# Tuning a minibinder against an Rrf2 family regulator

The target is an Rrf2 family transcriptional regulator from an uncultured Marvinbryantia species.

Target sequence: MKVGTQFSIAVHAMLMVAYFPEVKITSEVVAQSVGCNPVIIRNAFAKLKRANLLLTKSGKGKTELARSADEISLWDIYSAIEGPDAEFIFKIHTGTSGICPVGSQICDILREHLTTAANAMKNELSAIKLSDLKNELNHKKPEK

Starting binder, 63 residues: PEEEEEEDEEEIIRELKEMIRQALKVLKEMDEDDDEYEIKKEFAEFLRRIYRRKRRRRRRRQQ

A model of the two together, with the target as the first chain:
């Protein structure tokens, strides 16, 4: 399973930046909120900047969202953290024996099922925007 | 290692103080009925707690 705490930490960091765009949010402050070493946050910031989800304005060093919070999905953040292999959530082994009845068939049998599972995860994460999470923090329950 | 983080602590304290100034300025200019006012107020208090804790630790080291 590729999904670890780096993804949720990155979402946490993005939310903090989104909530207070007028303030220079630092890796130290994020690390205090998350309860982790600031190096972990600095590494997440670097990946998020490389993926064009965060930017630092020249001359001031202020970190901001690179796009509107309603244009950033959880899939965008997951992809930034996982890198170019993000869509290959499940990897299938290769080089199996063609003379074994299991080895000759297993990769084709698995591919359909694992592709369906990976697409379901991608679709769910793509449907959730950073603004949705921001709104959930503002409203613990929807107004009736 | 761990000793390098102690040398950065003075800069962290300065950054926290500036963040608190920025946060309080935003809150002063916001409408208190704004949906985000209470959360931004709580965030500013979180920054103040971090600042006070780190400032207290610095004072003990300087004694």
């Amino acid at each position: 399973m590729k999904v670890g705490t780096q993804f949720s930490i990155a979402v946490h960091a993005m939310l903090m930046v989104a909530y207070f765009p007028e303030v220079k949010i630092t890796s130290e402050v994020v690390a205090q909120s998350v309860g982790c070493n600031p190096v972990i946050i600095r590494n997440a910031f670097a990946k998020l900047k490389r993926a064009n989800l965060l930017l630092t304005k020249s001359g001031k060093g202020k970190t901001e969202l690179a796009r509107s919070a309603d244009e950033i999905s959880l899939w965008d953040i997951y992809s930034a953290i996982e890198g170019p292999d993000a869509e290959f959530i499940f990897k299938i082994h290769t080089g199996t024996s063609g003379i074994c009845p299991v080895g000759s068939q297993i990769c084709d049998i698995l591919r359909e099922h694992l592709t369906t599972a990976a697409n379901a995860m991608k679709n769910e994460l793509s449907a959730i925007k950073l603004s949705d999470l921001k709104n959930e923090l503002n409203h613990k329950k929807p107004e009736k | 290692p761990e000793e390098e983080e102690e040398e950065d602590e003075e800069e962290i304290i300065r950054e926290l103080k500036e963040m608190i100034r920025q946060a309080l300025k935003v809150l002063k200019e916001m409408d208190e009925d704004d949906d985000e006012y209470e959360i931004k107020k709580e965030f500013a208090e979180f920054l103040r707690r971090i600042y006070r804790r780190k400032r207290r630790r610095r004072r003990r080291r300087q004694q």

Two binder helices face a site formed by the target's helical residues Met16, Tyr19, Glu28, Val29, Gln32, Ser33, Lys134, Leu137 and Asn138, plus a loop from Phe20 to Thr26. Nothing here is measured: every structure and outcome is a computed prediction.

## Step 1: Ile50→Lys

Ile50, on the binder's second helix, rests against target Gln32. What Ile50→Lys does to predicted binding is weaken it sharply. The complex can no longer be modelled reliably. A charged, flexible side chain may be a poor replacement for compact hydrophobic packing. The starting design stays.

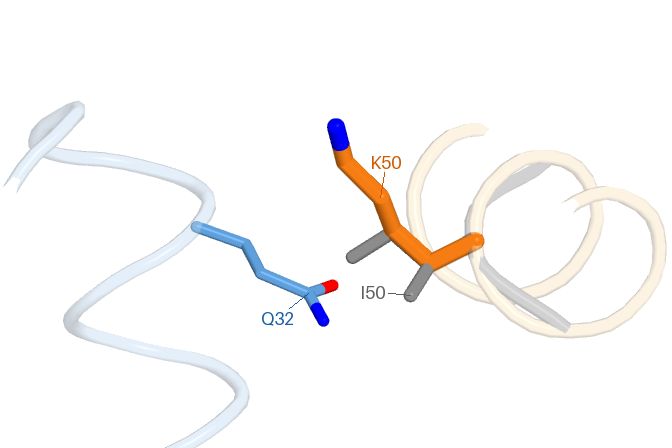
Ile50→Lys beside target Gln32, with the old side chain gray, the new one orange and target residues blue. Only one of the repeated predictions is pictured each time, with dashes for its possible hydrogen bonds; a bond that most other predictions lack is treated as absent in the text.

## Step 2: Lys40→Tyr/Phe46→Asn

On the second helix, Lys40 lies against target Tyr19 and Phe20 and forms a salt bridge with Glu22, while Phe46 covers target Gln32 and Ser33. This variant is predicted to bind less tightly than the best design so far. Its placement is uncertain, and either the lost charge or the lost phenyl ring could be responsible.

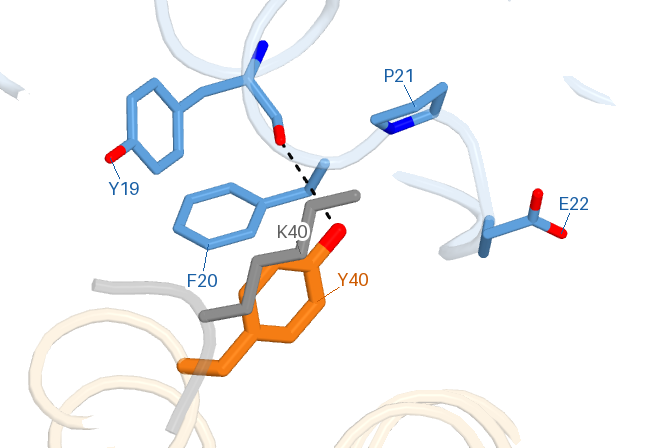
Lys40→Tyr with target Tyr19, Phe20, Pro21 and Glu22.

## Step 3: Ile12→Thr/Lys54→Gln

Both binder residues meet target Glu28: Ile12 by packing from the first helix, Lys54 through a salt bridge from the second. For this variant, predicted binding stays about the same. The replacements only graze Glu28, suggesting that neither original contact is essential. The pair is not kept.

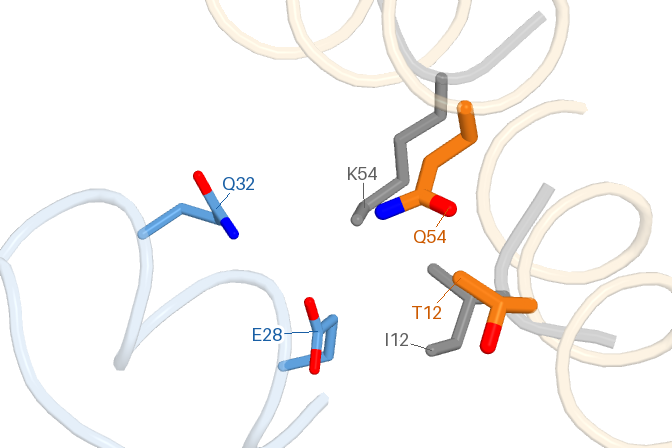
Ile12→Thr/Lys54→Gln with target Glu28 and Gln32.

## Step 4: Met19→Val

Met19 reaches from the binder's first helix to target Val23, Lys24, Thr26 and Val29. Once Met19→Val is introduced, the modelled interaction weakens. Valine retains only the Val23 contact and is probably too short to span this patch.

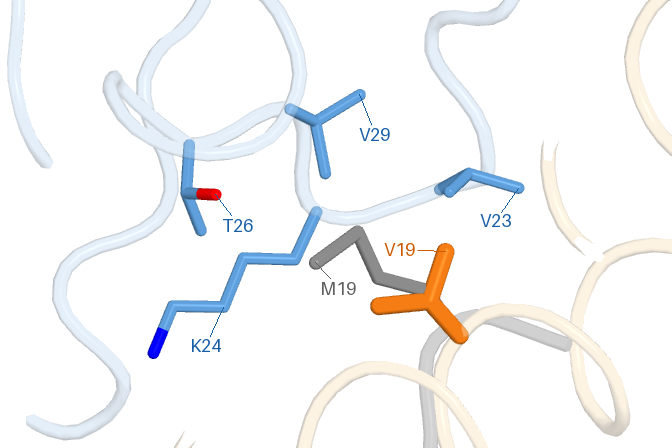
Met19→Val with target Val23, Lys24, Thr26 and Val29.

## Step 5: Lys54→Thr

This substitution replaces the binder lysine that pairs with target Glu28. Following Lys54→Thr, computed binding is essentially unaltered. Threonine makes no lasting target contact, so the salt bridge again looks dispensable, perhaps because water competes for both charges. Lys54 stays.

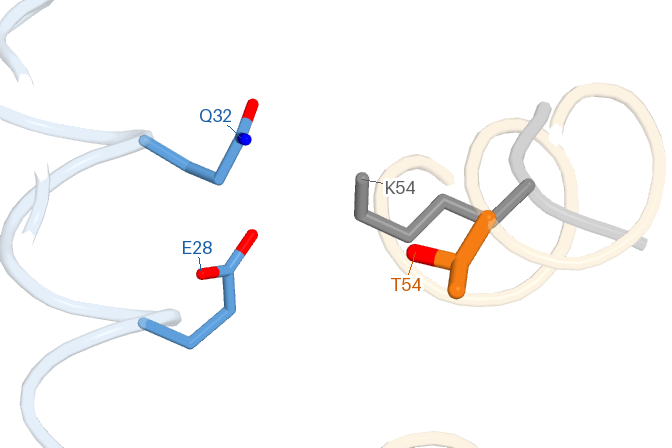
Lys54→Thr with target Glu28 and Gln32.

## Step 6: Glu36→Ile

Glu36, early in the binder's second helix, forms a salt bridge with target Lys134. The Glu36→Ile form is predicted to grip the target far less tightly. No dependable binding arrangement emerges. Isoleucine cannot pair with lysine, so this salt bridge may matter much more than the one to Glu28.

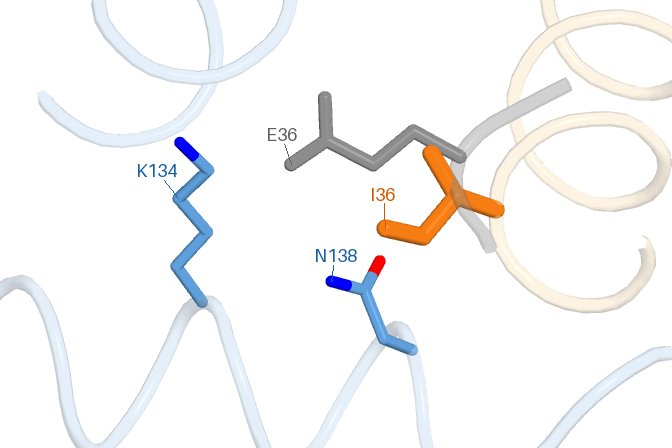
Glu36→Ile with target Lys134 and Asn138.

## Step 7: Phe46→Asp

The ring of binder Phe46 lies across target Gln32 and Ser33. The predicted effect of Phe46→Asp is to weaken binding. The binder's position becomes uncertain, as it does with asparagine here in step 2. A small polar side chain probably cannot replace the ring's broad surface.

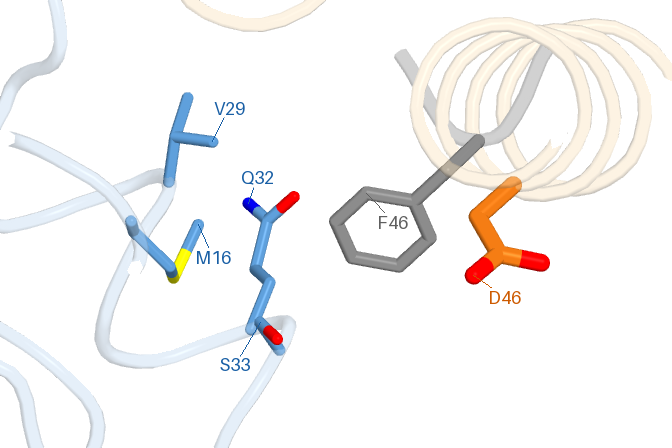
Phe46→Asp with target Met16, Val29, Gln32 and Ser33.

## Step 8: Ile12→Gln

Binder Ile12 sets a hydrocarbon side chain against the charged target Glu28. The Ile12→Gln variant is predicted to bind more tightly and becomes the best design so far. Glutamine still leans on Glu28. It may suit this acidic neighbor by being polar while offering the reach that threonine lacks.

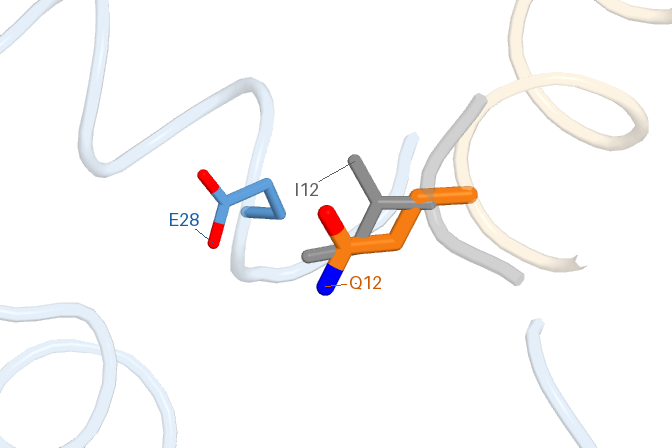
Ile12→Gln beside target Glu28.

## Step 9: Glu11→Arg/Asp35→Pro

Glu11, on the binder's first helix, has no stable target contact, and Asp35, in the loop between the helices, only brushes target Asn138. For this variant, predicted binding improves, and both substitutions carry forward.

Neither new residue holds onto the target, but the interface shifts. Binder Lys40 gains a hydrogen bond to the backbone of target Tyr19, and Phe43 reaches target Val23, while binder Ala23 and Val26 leave target Phe20. Proline may stiffen the loop, or arginine may favor the acidic site; their contributions cannot be separated.

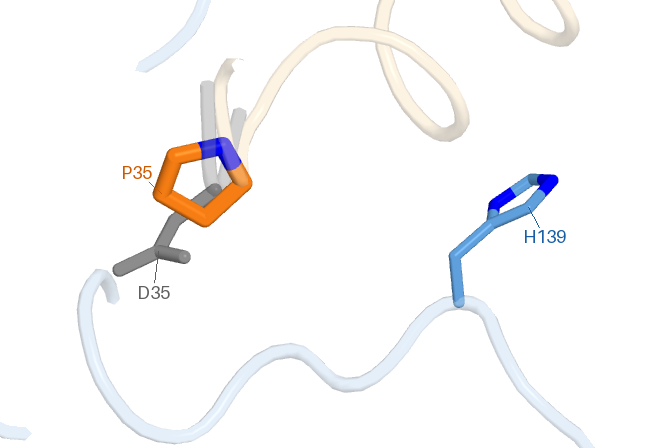
Asp35→Pro with target His139.

## Step 10: Leu16→Lys

Leu16, on the binder's first helix, lightly touches target Val29. With Leu16→Lys in place, the modelled interaction weakens. Lysine makes no persistent target contact, and binder Arg53 loses its hydrogen bond to target Gln32. Leucine may help hold the helices in position.

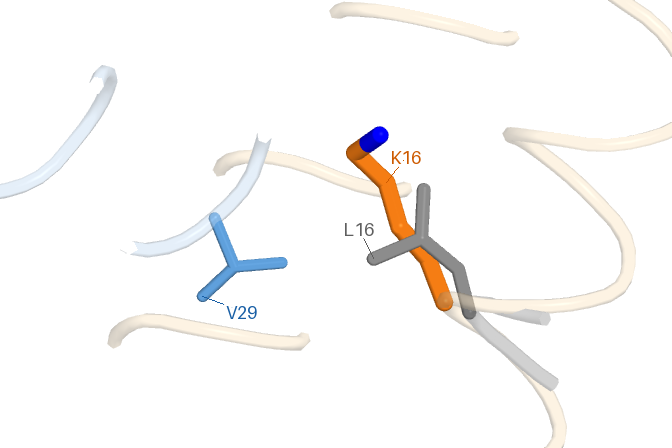
Leu16→Lys beside target Val29.

## Step 11: Val26→Gln

Val26, late in the binder's first helix, now rests against target Glu22. After Val26→Gln, predicted binding is about the same. Glutamine keeps that contact, and binder Lys40 also settles against Glu22, with no evident benefit. Valine stays.

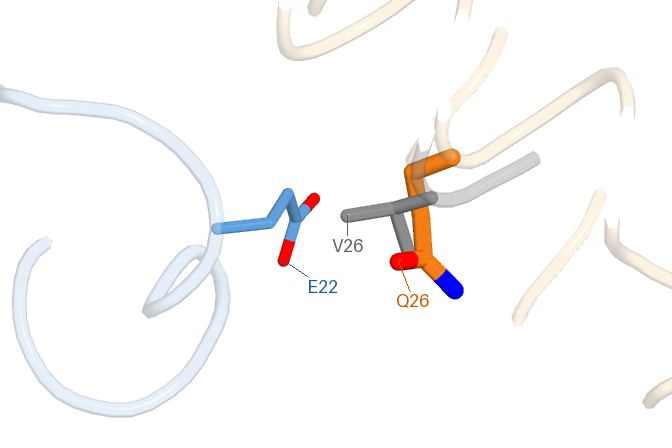
Val26→Gln beside target Glu22.

## Step 12: Val26→Ala

The same binder valine, against target Glu22, now becomes alanine. The Val26→Ala form is predicted to grip more tightly and becomes the best design so far.

Alanine still touches Glu22, binder Lys40 packs against it too, and binder Arg11 gains a salt bridge with target Glu28. The Lys40 contact also appears with glutamine, so it alone is unlikely to explain the gain. A smaller side chain may let the whole helix seat better.

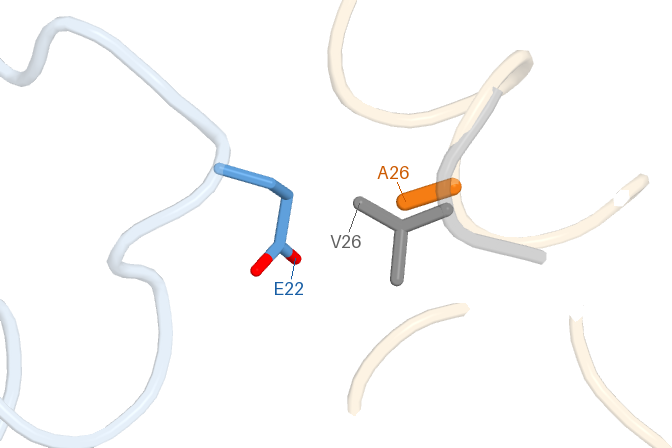
Val26→Ala beside target Glu22.

## Step 13: Lys40→His/Ile50→Val

Binder Lys40 now lies against target Tyr19, Phe20 and Glu22, hydrogen bonding to the Tyr19 backbone and pairing with Glu22. Ile50 meets target Gln32. What these substitutions do to predicted binding is weaken it. Valine still reaches Gln32, and histidine keeps the Tyr19 and Phe20 contacts but loses Glu22. That loss is a plausible cause, though this pair cannot establish it.

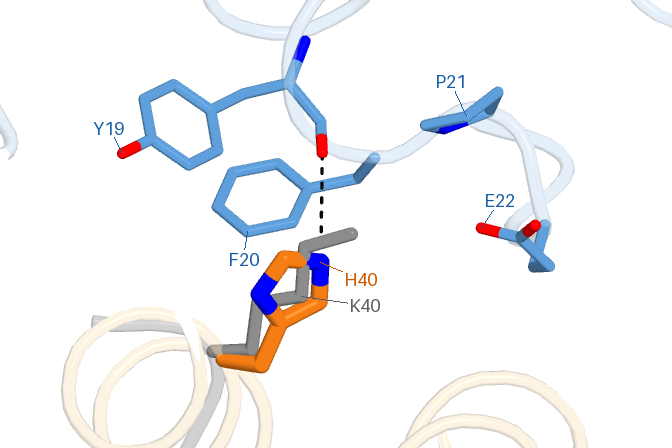
Lys40→His with target Tyr19, Phe20, Pro21 and Glu22.

## Step 14: Glu15→Asp/Glu36→Pro

Glu15, on the binder's first helix, sits near the like-charged target Glu28. Binder Glu36 touches target Tyr19 and pairs with Lys134. This variant is predicted to bind far less tightly than the best design so far. Asp15 now meets target Thr26, while Pro36 trades both old contacts for Asn138. Losing the Lys134 salt bridge would fit step 6, although altered helix geometry or Asp15 could contribute.

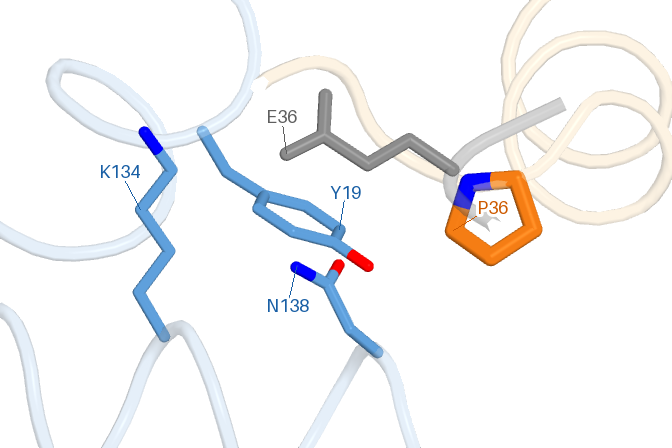
Glu36→Pro with target Tyr19, Lys134 and Asn138.

## Step 15: Glu9→Asp/Lys40→His

Glu9, on the binder's first helix, stays clear of the target, while Lys40 engages target Tyr19, Phe20 and Glu22. For this variant, predicted binding deteriorates. Asp9 also stays clear, and His40 again misses Glu22, making histidine the likelier cause.

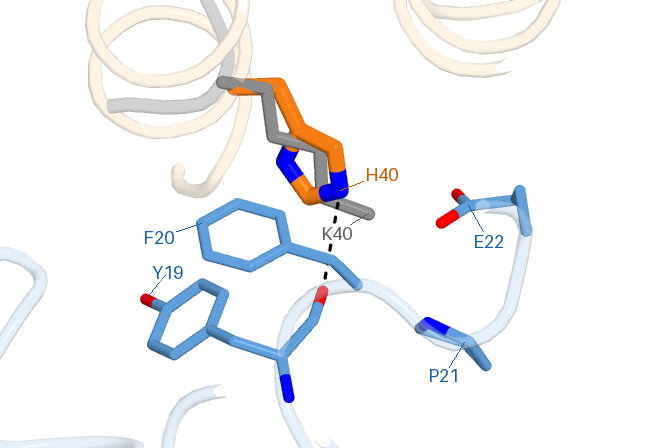
Lys40→His, from the Glu9→Asp/Lys40→His variant, with target Tyr19, Phe20, Pro21 and Glu22.

## Step 16: Lys40→His

Here the binder lysine that spans target Tyr19, Phe20 and Glu22 changes alone. Once Lys40→His is introduced, the modelled interaction weakens, so this substitution could account for the outcomes of steps 13 and 15. The backbone hydrogen bond and aromatic contacts survive, but histidine, shorter and mostly uncharged, apparently cannot engage Glu22.

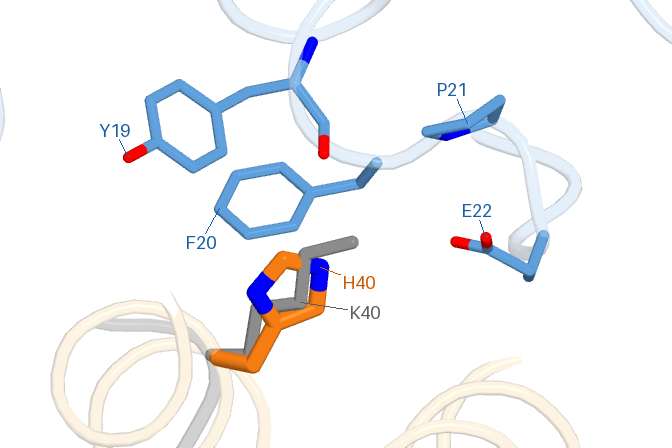
Lys40→His alone, with target Tyr19, Phe20, Pro21 and Glu22.

## Step 17: Met19→Leu

Binder Met19 still spans target Val23, Lys24, Thr26 and Val29. Following Met19→Leu, computed binding is reduced. Leucine keeps Val23 and Lys24 but loses Thr26 and Val29. Together with valine's result, this suggests that methionine's unbranched reach matters beyond its hydrophobicity.

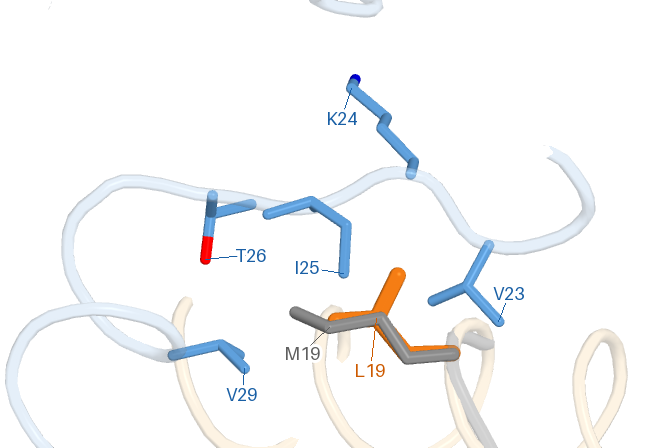
Met19→Leu with target Val23, Lys24, Ile25, Thr26 and Val29.

## Step 18: Phe43→Tyr/Ile50→Leu

On the binder's second helix, Phe43 nestles among target Met16, Phe20, Val23, Ile25 and Val29, while Ile50 rests on target Gln32. This form is predicted to grip far less tightly. The model gives no trustworthy complex. Tyrosine's hydroxyl may be unwelcome in such a hydrophobic pocket, but leucine's different branching could also be responsible.

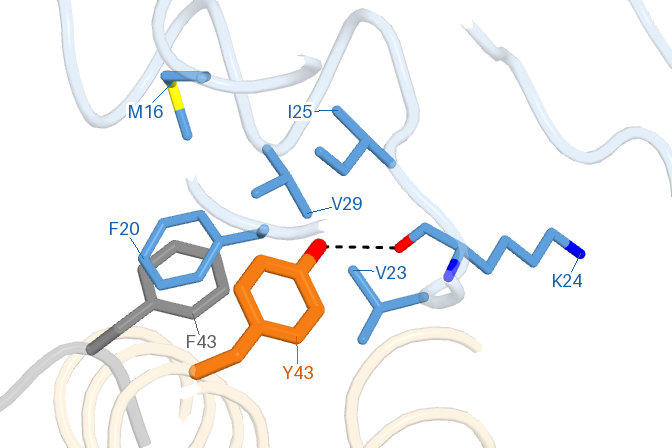
Phe43→Tyr with target Met16, Phe20, Val23, Lys24, Ile25 and Val29.

## What the target wants

The best design overall comes from step 12 and carries Glu11→Arg/Ile12→Gln/Val26→Ala/Asp35→Pro. It is predicted to bind far better than the starting design, with a confidently modelled interface.

Final binder: PEEEEEEDEERQIRELKEMIRQALKALKEMDEDDPEYEIKKEFAEFLRRIYRRKRRRRRRRQQ

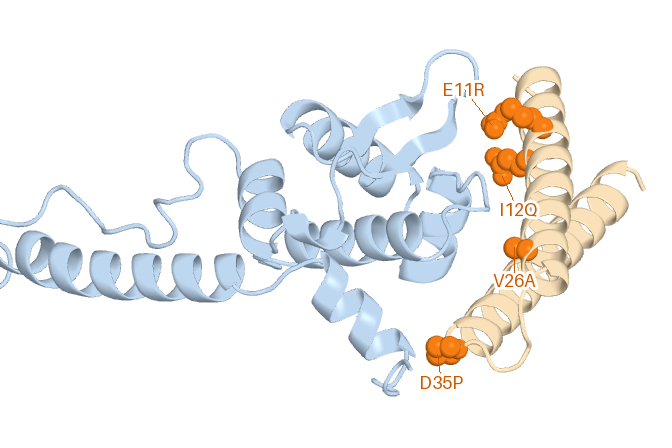
The final complex, with the target pale blue, the binder pale orange and the side chains that differ from the start as orange spheres.

The predictions favor a hydrophobic center: long, flexible Met19 across the target's Val23 to Val29 stretch, Phe43 in the pocket beside target Phe20, and Phe46 and Ile50 against target Gln32. Binder Gln22, Ile39, Leu47 and Arg53 add contacts but remain untested.

Around that center, they favor acidic Glu36 opposite target Lys134 and long, positive Lys40 opposite target Glu22, with small Ala26 alongside. Polar Gln12 suits target Glu28, while binder Lys54 appears optional. Arg11 and Pro35 are supported only as a pair.

They disfavor shorter, branched residues at binder position 19, small polar ones at 46, lysine at 16 or 50, and giving up the charge at 36 or 40. Even the conservative-looking Phe43→Tyr/Ile50→Leu pair is one to avoid.